Q: What chemical problem does this site on the ribonuclease P protein component from a Gammaproteobacteria bacterium pose?

A: It mixes exposed hydrophobic side chains with many lysines, so a binder must cover greasy surface amid positive charge. All structures and outcomes here are computed, not measured.

Q: The target sequence is: MKIPALVGKKDFDNVFKNSDTSFSSGPFVVILKKNEISSARTGIIIQKKFVKLAVNRNYIKRKFREIIMRSKLNSYDAILMVKNKIEEFDKLKIKKNFIDLESKIEKI

The starting 72-residue minibinder is: QNYDDFFDLSEEDQLEIFESTLEHAEKNGVSPIQFKILEVLFSVLKDAGVSDLSDVEALYEEIKAEYEAQQQ

In silico complex, binder last:
């Protein structure tokens, strides 16, 4: 498996302005933009007010990188955003959200 | 430099991205996902207390008001 590269400043900017594909599962939104390199790049934006504990934010980041690493999106910049507060951080529920996101990624 | 987390960018870079996204929305209109992105970016910058945010806050509020009116 190929480890995804990381987005930079201009990549965040480009995805936010020019994304043509997004989808969600629960509090998670994935935003995609085709890039000009032969590698996936990943980025995240998770506000502390939505996910208070750093260990939980890191868990989300790891799960997101795993589904992108398993994917066929080897020419996409992919950003995960949390859009509302996660009141109860239940890893079983979070895993179900990521299974759903992975299914949607496969349809791209 | 490359970052896996938007919060690893400097506040100046975060503000520049917000400004660029706002200008794009002003010129081209805003989709539901683009408005959600703007909303998140504004919240991040507001919570951080970025002083230069006031320069563009009026434009953000105008775009927000227009978008919300269309949702009714």
């Amino acid at each position: 498996m190929k480890i995804p590269a990381l987005v930079g400043k201009k990549d965040f900017d480009n995805v936010f302005k020019n994304s043509d594909t997004s989808f969600s599962s629960g509090p998670f939104v994935v935003i995609l933009k085709k890039n000009e390199i032969s590698s996936a790049r990943t980025g995240i934006i998770i506000q502390k007010k939505f996910v208070k504990l750093a260990v939980n934010r890191n868990y989300i980041k790891r799960k997101f990188r795993e589904i992108i690493m398993r994917s066929k999106l080897n020419s996409y910049d992919a950003i995960l955003m949390v859009k509302n507060k996660i009141e109860e951080f239940d890893k079983l529920k979070i895993k179900k959200n990521f299974i759903d996101l992975e299914s949607k990624i496969e349809k791209i | 430099q490359n970052y896996d987390d938007f919060f690893d960018l400097s506040e100046e870079d975060q503000l520049e991205i917000f400004e660029s996204t706002l200008e794009h929305a002003e010129k081209n209109g805003v989709s539901p996902i683009q408005f959600k992105i703007l909303e998140v970016l504004f919240s991040v910058l507001k919570d951080a207390g970025v002083s230069d945010l006031s320069d563009v806050e009026a434009l953000y509020e105008e775009i927000k008001a227009e978008y919300e009116a269309q949702q009714q």

Binder Glu16, in helix 1, forms a salt bridge with target Lys9. Is Glu16Asp predicted to bind more strongly?

A: No, about equally, so the starting design remains the current lead. Aspartate keeps the bridge, suggesting either acid can reach.

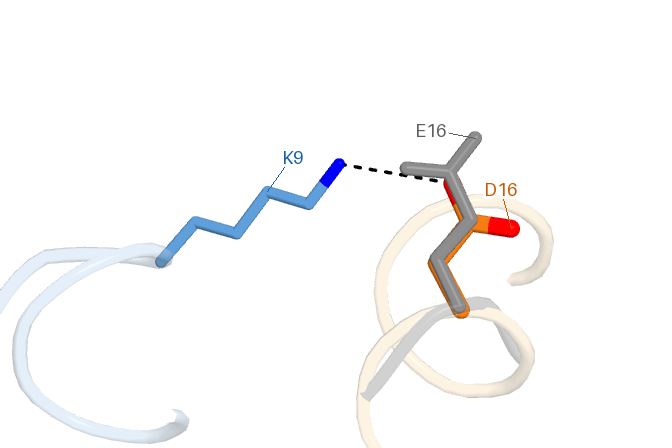
Glu16Asp beside target Lys9, with the old side chain gray, the new one orange and target residues blue. Each close-up shows one of several predicted models, with close polar atoms joined by dashes; the discussion ignores those that don't recur across predictions.

Q: Asn2, in the binder's opening loop, rests on target Leu6. Does Asn2Tyr make the modelled association less stable?

A: Yes, less stable. Tyrosine makes a hydrogen bond involving backbone with target Lys61, but binder Tyr3 loses its backbone bond to target Val7. The ring may displace the loop.

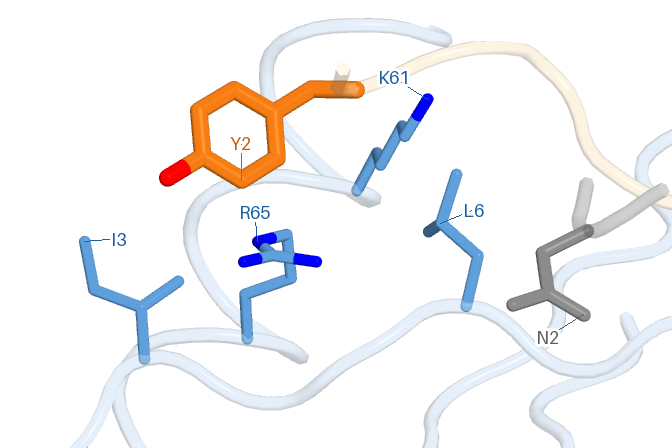
Asn2Tyr, with the old binder overlaid on the new pose, near target Leu6, Lys61 and Arg65.

Q: Binder Gln1 grazes target Gly8 and Lys9. Is Gln1Met predicted to be affinity-enhancing, affinity-reducing or neutral?

A: Affinity-reducing. Methionine finds no lasting contact, and the same Tyr3 backbone bond disappears, perhaps because the loop shifts.

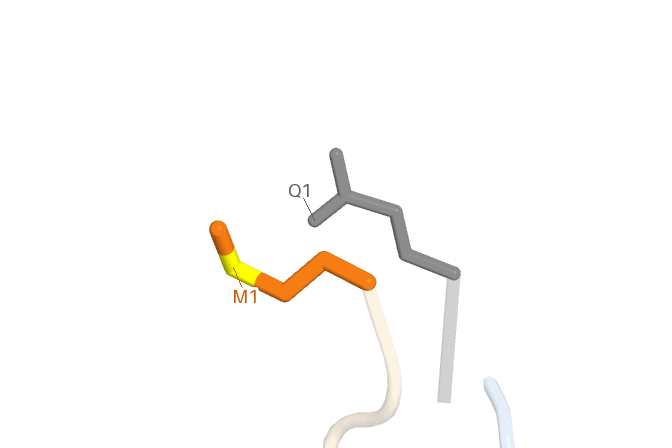
Gln1Met, with no target residue close enough to draw.

Q: Binder Val40, in helix 2, sits against target Ile45 and Met81. Is Val40Ala a poorer binder in the prediction?

A: Yes, far poorer, and its placement on the target becomes uncertain. Losing two methyl groups probably leaves this hydrophobic patch underfilled.

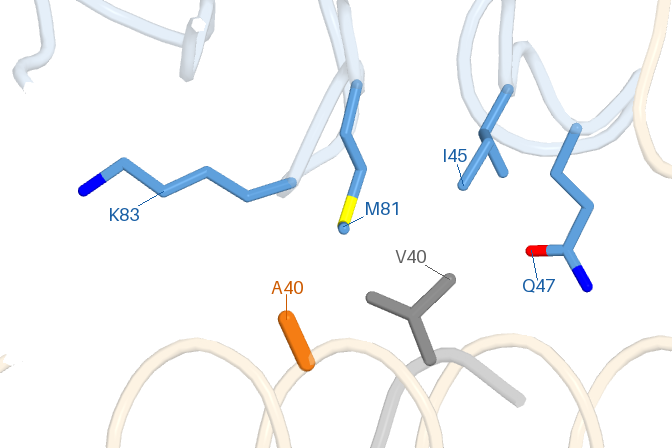
Val40Ala near target Ile45, Gln47, Met81 and Lys83.

Q: Binder Lys36, also in helix 2, brushes target Met81 and Lys83. Is Lys36Glu expected to be stickier?

A: Yes, stickier, and this mutant becomes the current lead. Glutamate forms a salt bridge with target Lys83, probably turning repulsion into attraction. Binder Phe7 also gains contact with target Ile46.

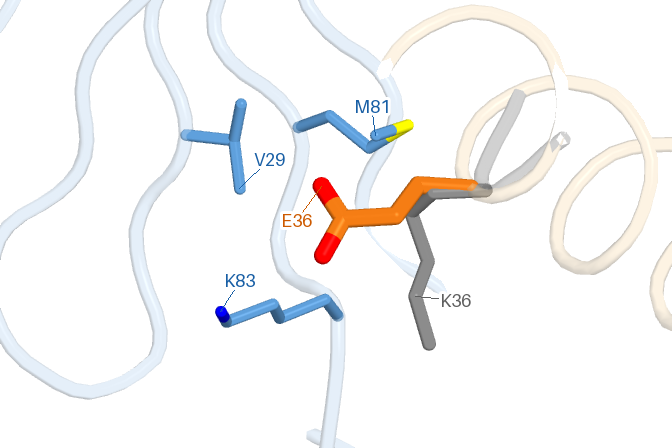
Lys36Glu near target Val29, Met81 and Lys83.

Q: In the current lead, loop residue Asp5 pairs with target Lys61. Does Asp5Ser compromise predicted recognition?

A: Yes, recognition suffers. Serine only skims target Phe12 and Ile44, and the lost charge pair is the likely cost.

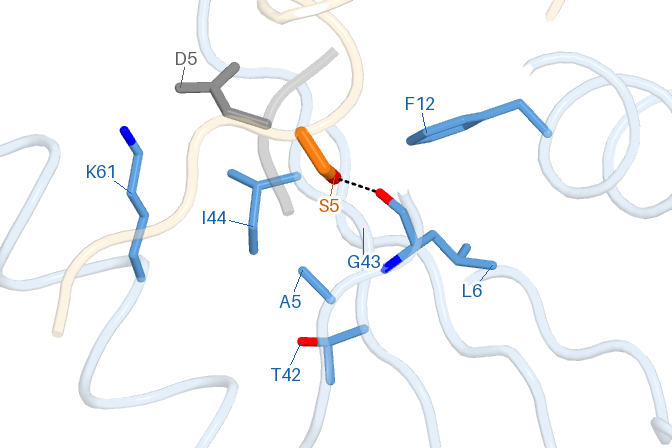
Asp5Ser near target Phe12, Ile44 and Lys61.

Q: Binder Thr21, in helix 1, lightly touches target Asp13, Phe16 and Lys17. Is Thr21Val predicted to bind more strongly than the current lead?

A: Yes, and it is carried forward alongside Glu36. Valine settles against target Phe16 and Lys17. Swapping a hydroxyl for a methyl preserves the shape and probably suits the aromatic ring and lysine's hydrocarbon stem.

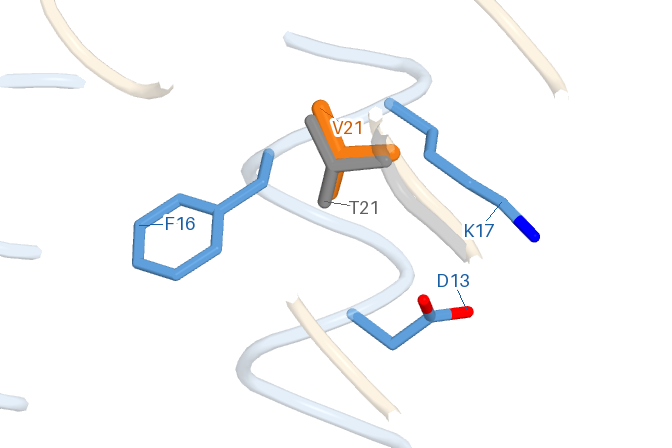
Thr21Val near target Asp13, Phe16 and Lys17.

Q: Binder Phe6, in the loop, lies against target Phe12 and Ile45 and bonds backbone to backbone with Ile44. Does Phe6Ser destabilize the modelled complex?

A: Yes, greatly. The binder shifts, serine merely grazes target Lys61 and Arg65, and binder Asp4 also loses its backbone bond to Ile44. The ring seems to anchor the loop.

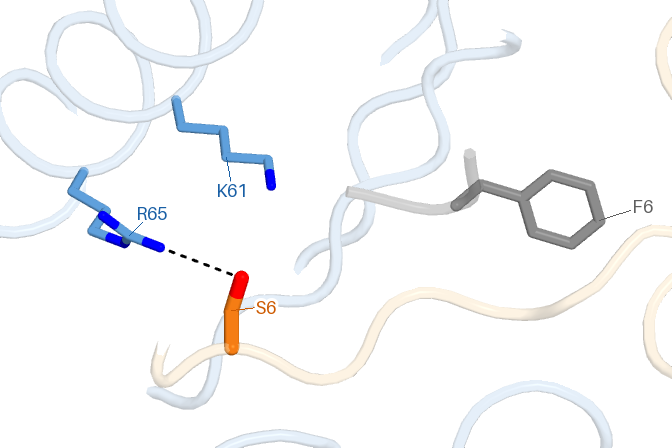
Phe6Ser, with the old binder overlaid on the new pose, near target Lys61 and Arg65.

Q: Binder His24, in helix 1, leans on target Lys17. How would you classify the predicted effect of His24Asp on affinity?

A: Affinity-reducing. Aspartate still touches that lysine but forms no salt bridge, and binder Gln34 loses its hydrogen bond to the lysine's backbone. A nearby opposite charge is apparently not enough.

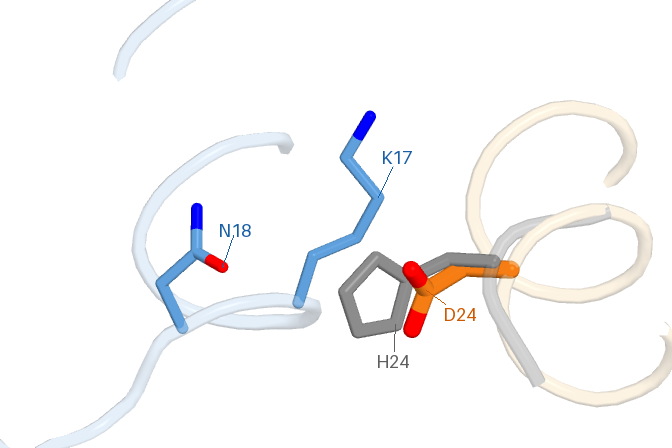
His24Asp near target Lys17 and Asn18.

Q: Binder Gln1 now just brushes target Gly8. Is Gln1Leu predicted to be a poorer binder?

A: No, an equivalent one, and the current lead stands. Leucine makes no persistent contact, so its hydrophobicity probably goes unused.

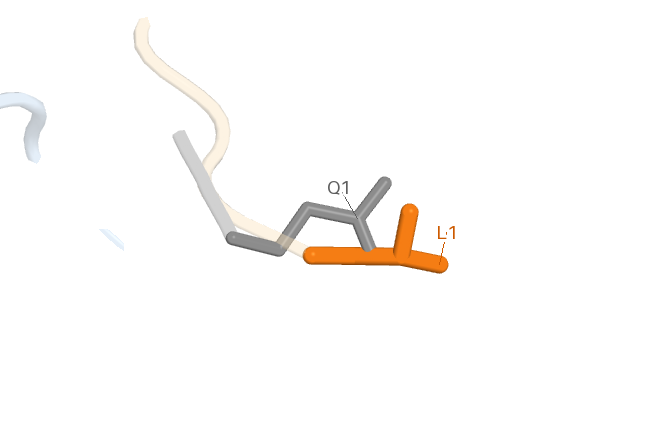
Gln1Leu, with no target residue within drawing range.

Q: Is Gln1Asn, at that same lightly touching position, expected to be stickier?

A: No, about equally sticky, so glutamine stays. Asparagine also fails to engage the target. Direct contacts here don't explain why methionine fared worse in the starting design.

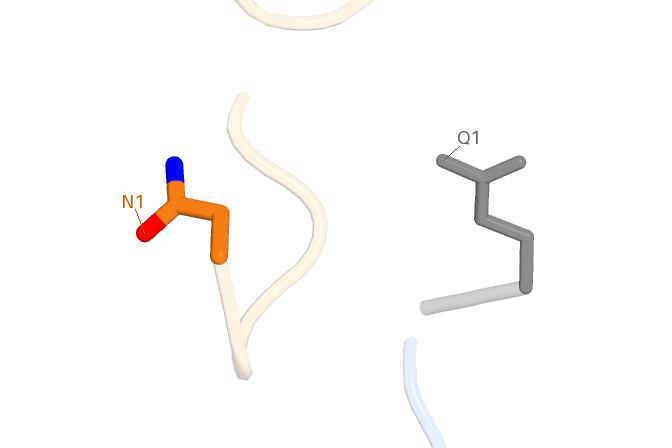
Gln1Asn, with the old binder overlaid on the new pose and no target residue near enough to show.

Q: Binder Leu41, in helix 2, presses on target Phe16. Does Leu41Phe compromise recognition in the model?

A: Yes, severely. The new ring still meets Phe16, but binder Val21 loses contact with target Lys17. The extra bulk may crowd a snug interface.

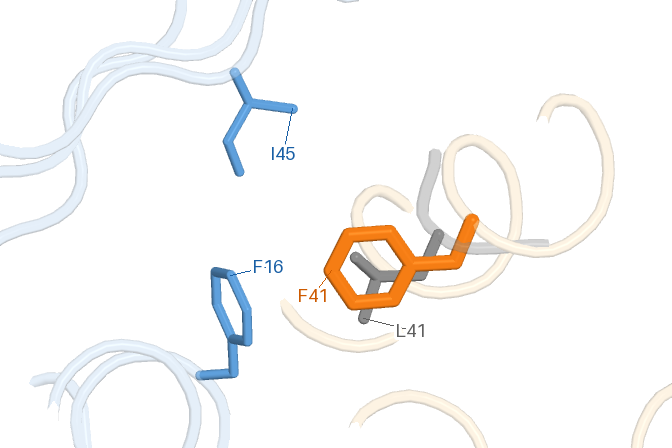
Leu41Phe near target Phe16 and Ile45.

Q: Binder Val21 covers target Phe16 and Lys17. Is Val21Asn a stronger binder by prediction?

A: No, much weaker. Asparagine hydrogen-bonds to target Asp13 and still touches Lys17, but lets go of Phe16. The polar bond apparently cannot replace that hydrophobic contact.

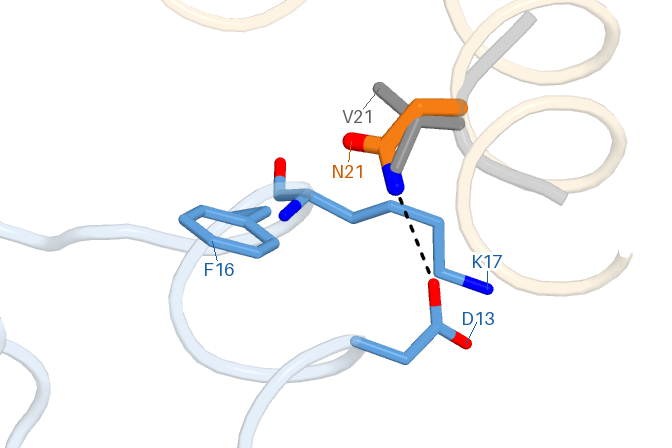
Val21Asn near target Asp13, Phe16 and Lys17.

Q: Starting from the same valine and contacts, does Val21Ile make the computed association less stable?

A: No, stability is about the same, and valine is kept. Isoleucine holds both target residues. Together, these mutants suggest the position prefers a branched nonpolar side chain, with room for one more carbon.

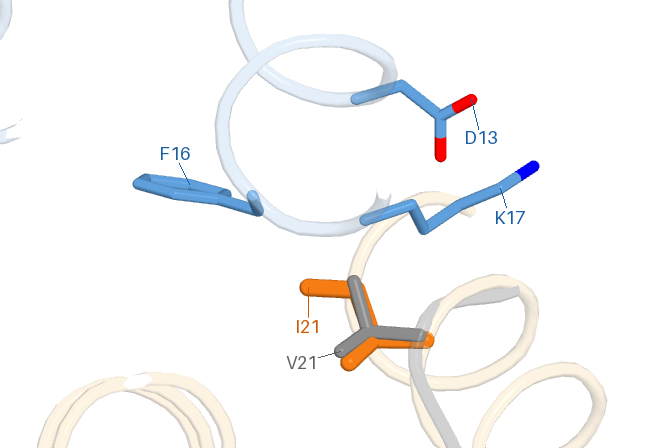
Val21Ile near target Asp13, Phe16 and Lys17.

Q: Binder Ile37, in helix 2, nestles against target Phe16, Ile31 and Met81. Does Ile37Met enhance predicted affinity, reduce it or leave it alone?

A: It reduces it sharply. Methionine touches the same residues, so the contacts don't explain the drop. Isoleucine's stiffer, branched shape may fit better.

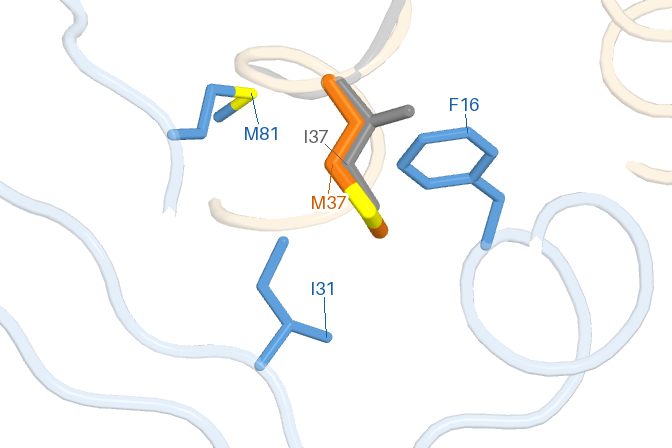
Ile37Met near target Phe16, Ile31 and Met81.

Q: In the current lead, loop residue Tyr3 bonds backbone to backbone with target Leu6. Is Tyr3His modelled as a poorer binder?

A: No, it is comparable, and tyrosine stays. Histidine keeps the bond and adds contact with target Val7 and Gly8. The backbone may matter more here than the choice of ring.

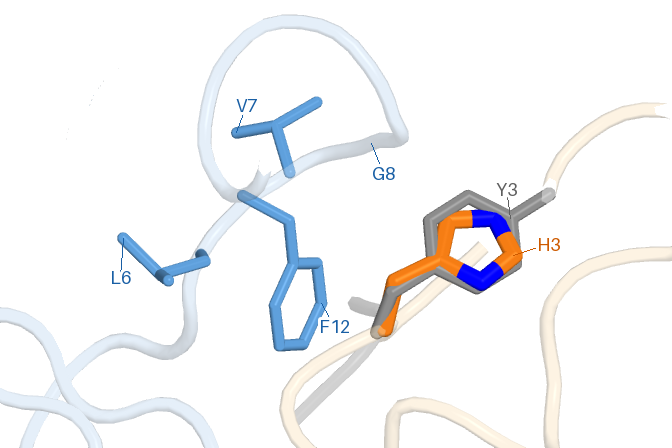
Tyr3His near target Leu6, Val7, Gly8 and Phe12.

Q: Binder Ile17, in helix 1, fits against target Lys9, Asp13 and Phe16. Is Ile17Glu predicted to be stickier?

A: No, far less sticky, and no reliable binding arrangement emerges. Despite the nearby lysine, a carboxylate is probably costly to bury beside an aromatic ring and another acid.

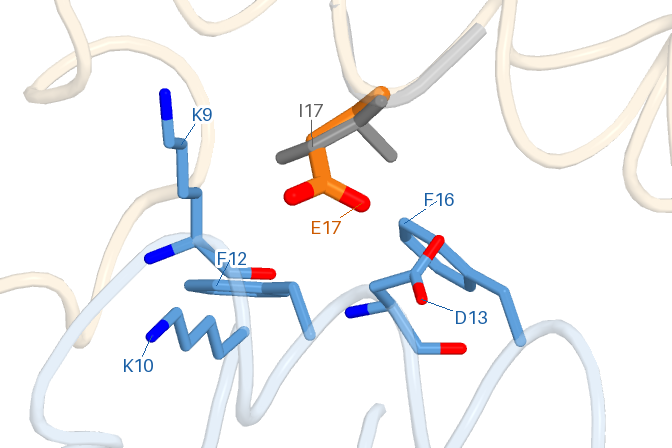
Ile17Glu near target Lys9, Phe12, Asp13 and Phe16.

Q: Binder Ser20, in the same helix, hydrogen-bonds to target Asp13 and Lys17. Does Ser20Arg compromise predicted recognition?

A: Yes, heavily. Arginine forms a salt bridge with target Asp13, but drops the Lys17 bond and brings positive charge close to target Lys9. Repulsion and bulk probably outweigh the new pairing.

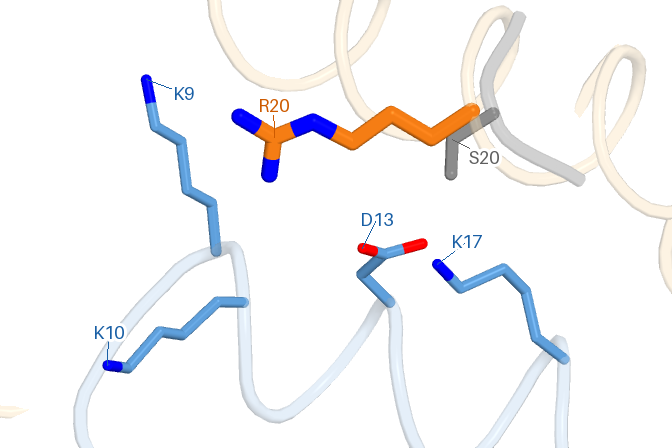
Ser20Arg near target Lys9, Lys10, Asp13 and Lys17.

Q: Which design comes out best overall?

A: Thr21Val+Lys36Glu, which is predicted to bind far better than the starting design, with a confidently modelled interface. Its sequence is: QNYDDFFDLSEEDQLEIFESVLEHAEKNGVSPIQFEILEVLFSVLKDAGVSDLSDVEALYEEIKAEYEAQQQ

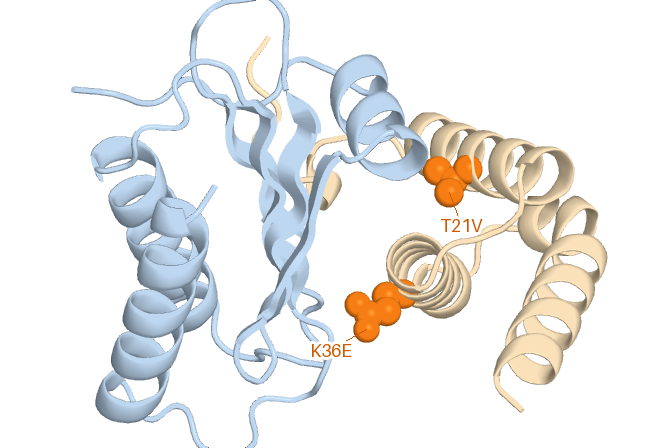
The final complex, with the target pale blue, the binder pale orange and the Thr21Val+Lys36Glu side chains as orange spheres.

Q: What does this target want from a binder?

A: The predictions favor a closely fitted hydrophobic center. Binder Ile17, Val21, Ile37 and Leu41 surround target Phe16, with isoleucine also acceptable at position 21. Binder Val40 covers target Met81, while binder Phe6 lies on target Phe12 and Ile45, in a loop held by backbone hydrogen bonds.

Around that center, they favor acids that can reach target lysines: glutamate at binder position 36 for Lys83, either acid at 16 for Lys9, and aspartate retained at 5. They also favor keeping the small, hydrogen-bonding Ser20 and His24's contact with target Lys17.

They disfavor shrinking the hydrophobic side chains, making them polar, or assuming any greasy replacement will fit, as phenylalanine at 41 and methionine at 37 illustrate. Positive charge beside the target's lysines and a large ring at binder position 2 also look best avoided.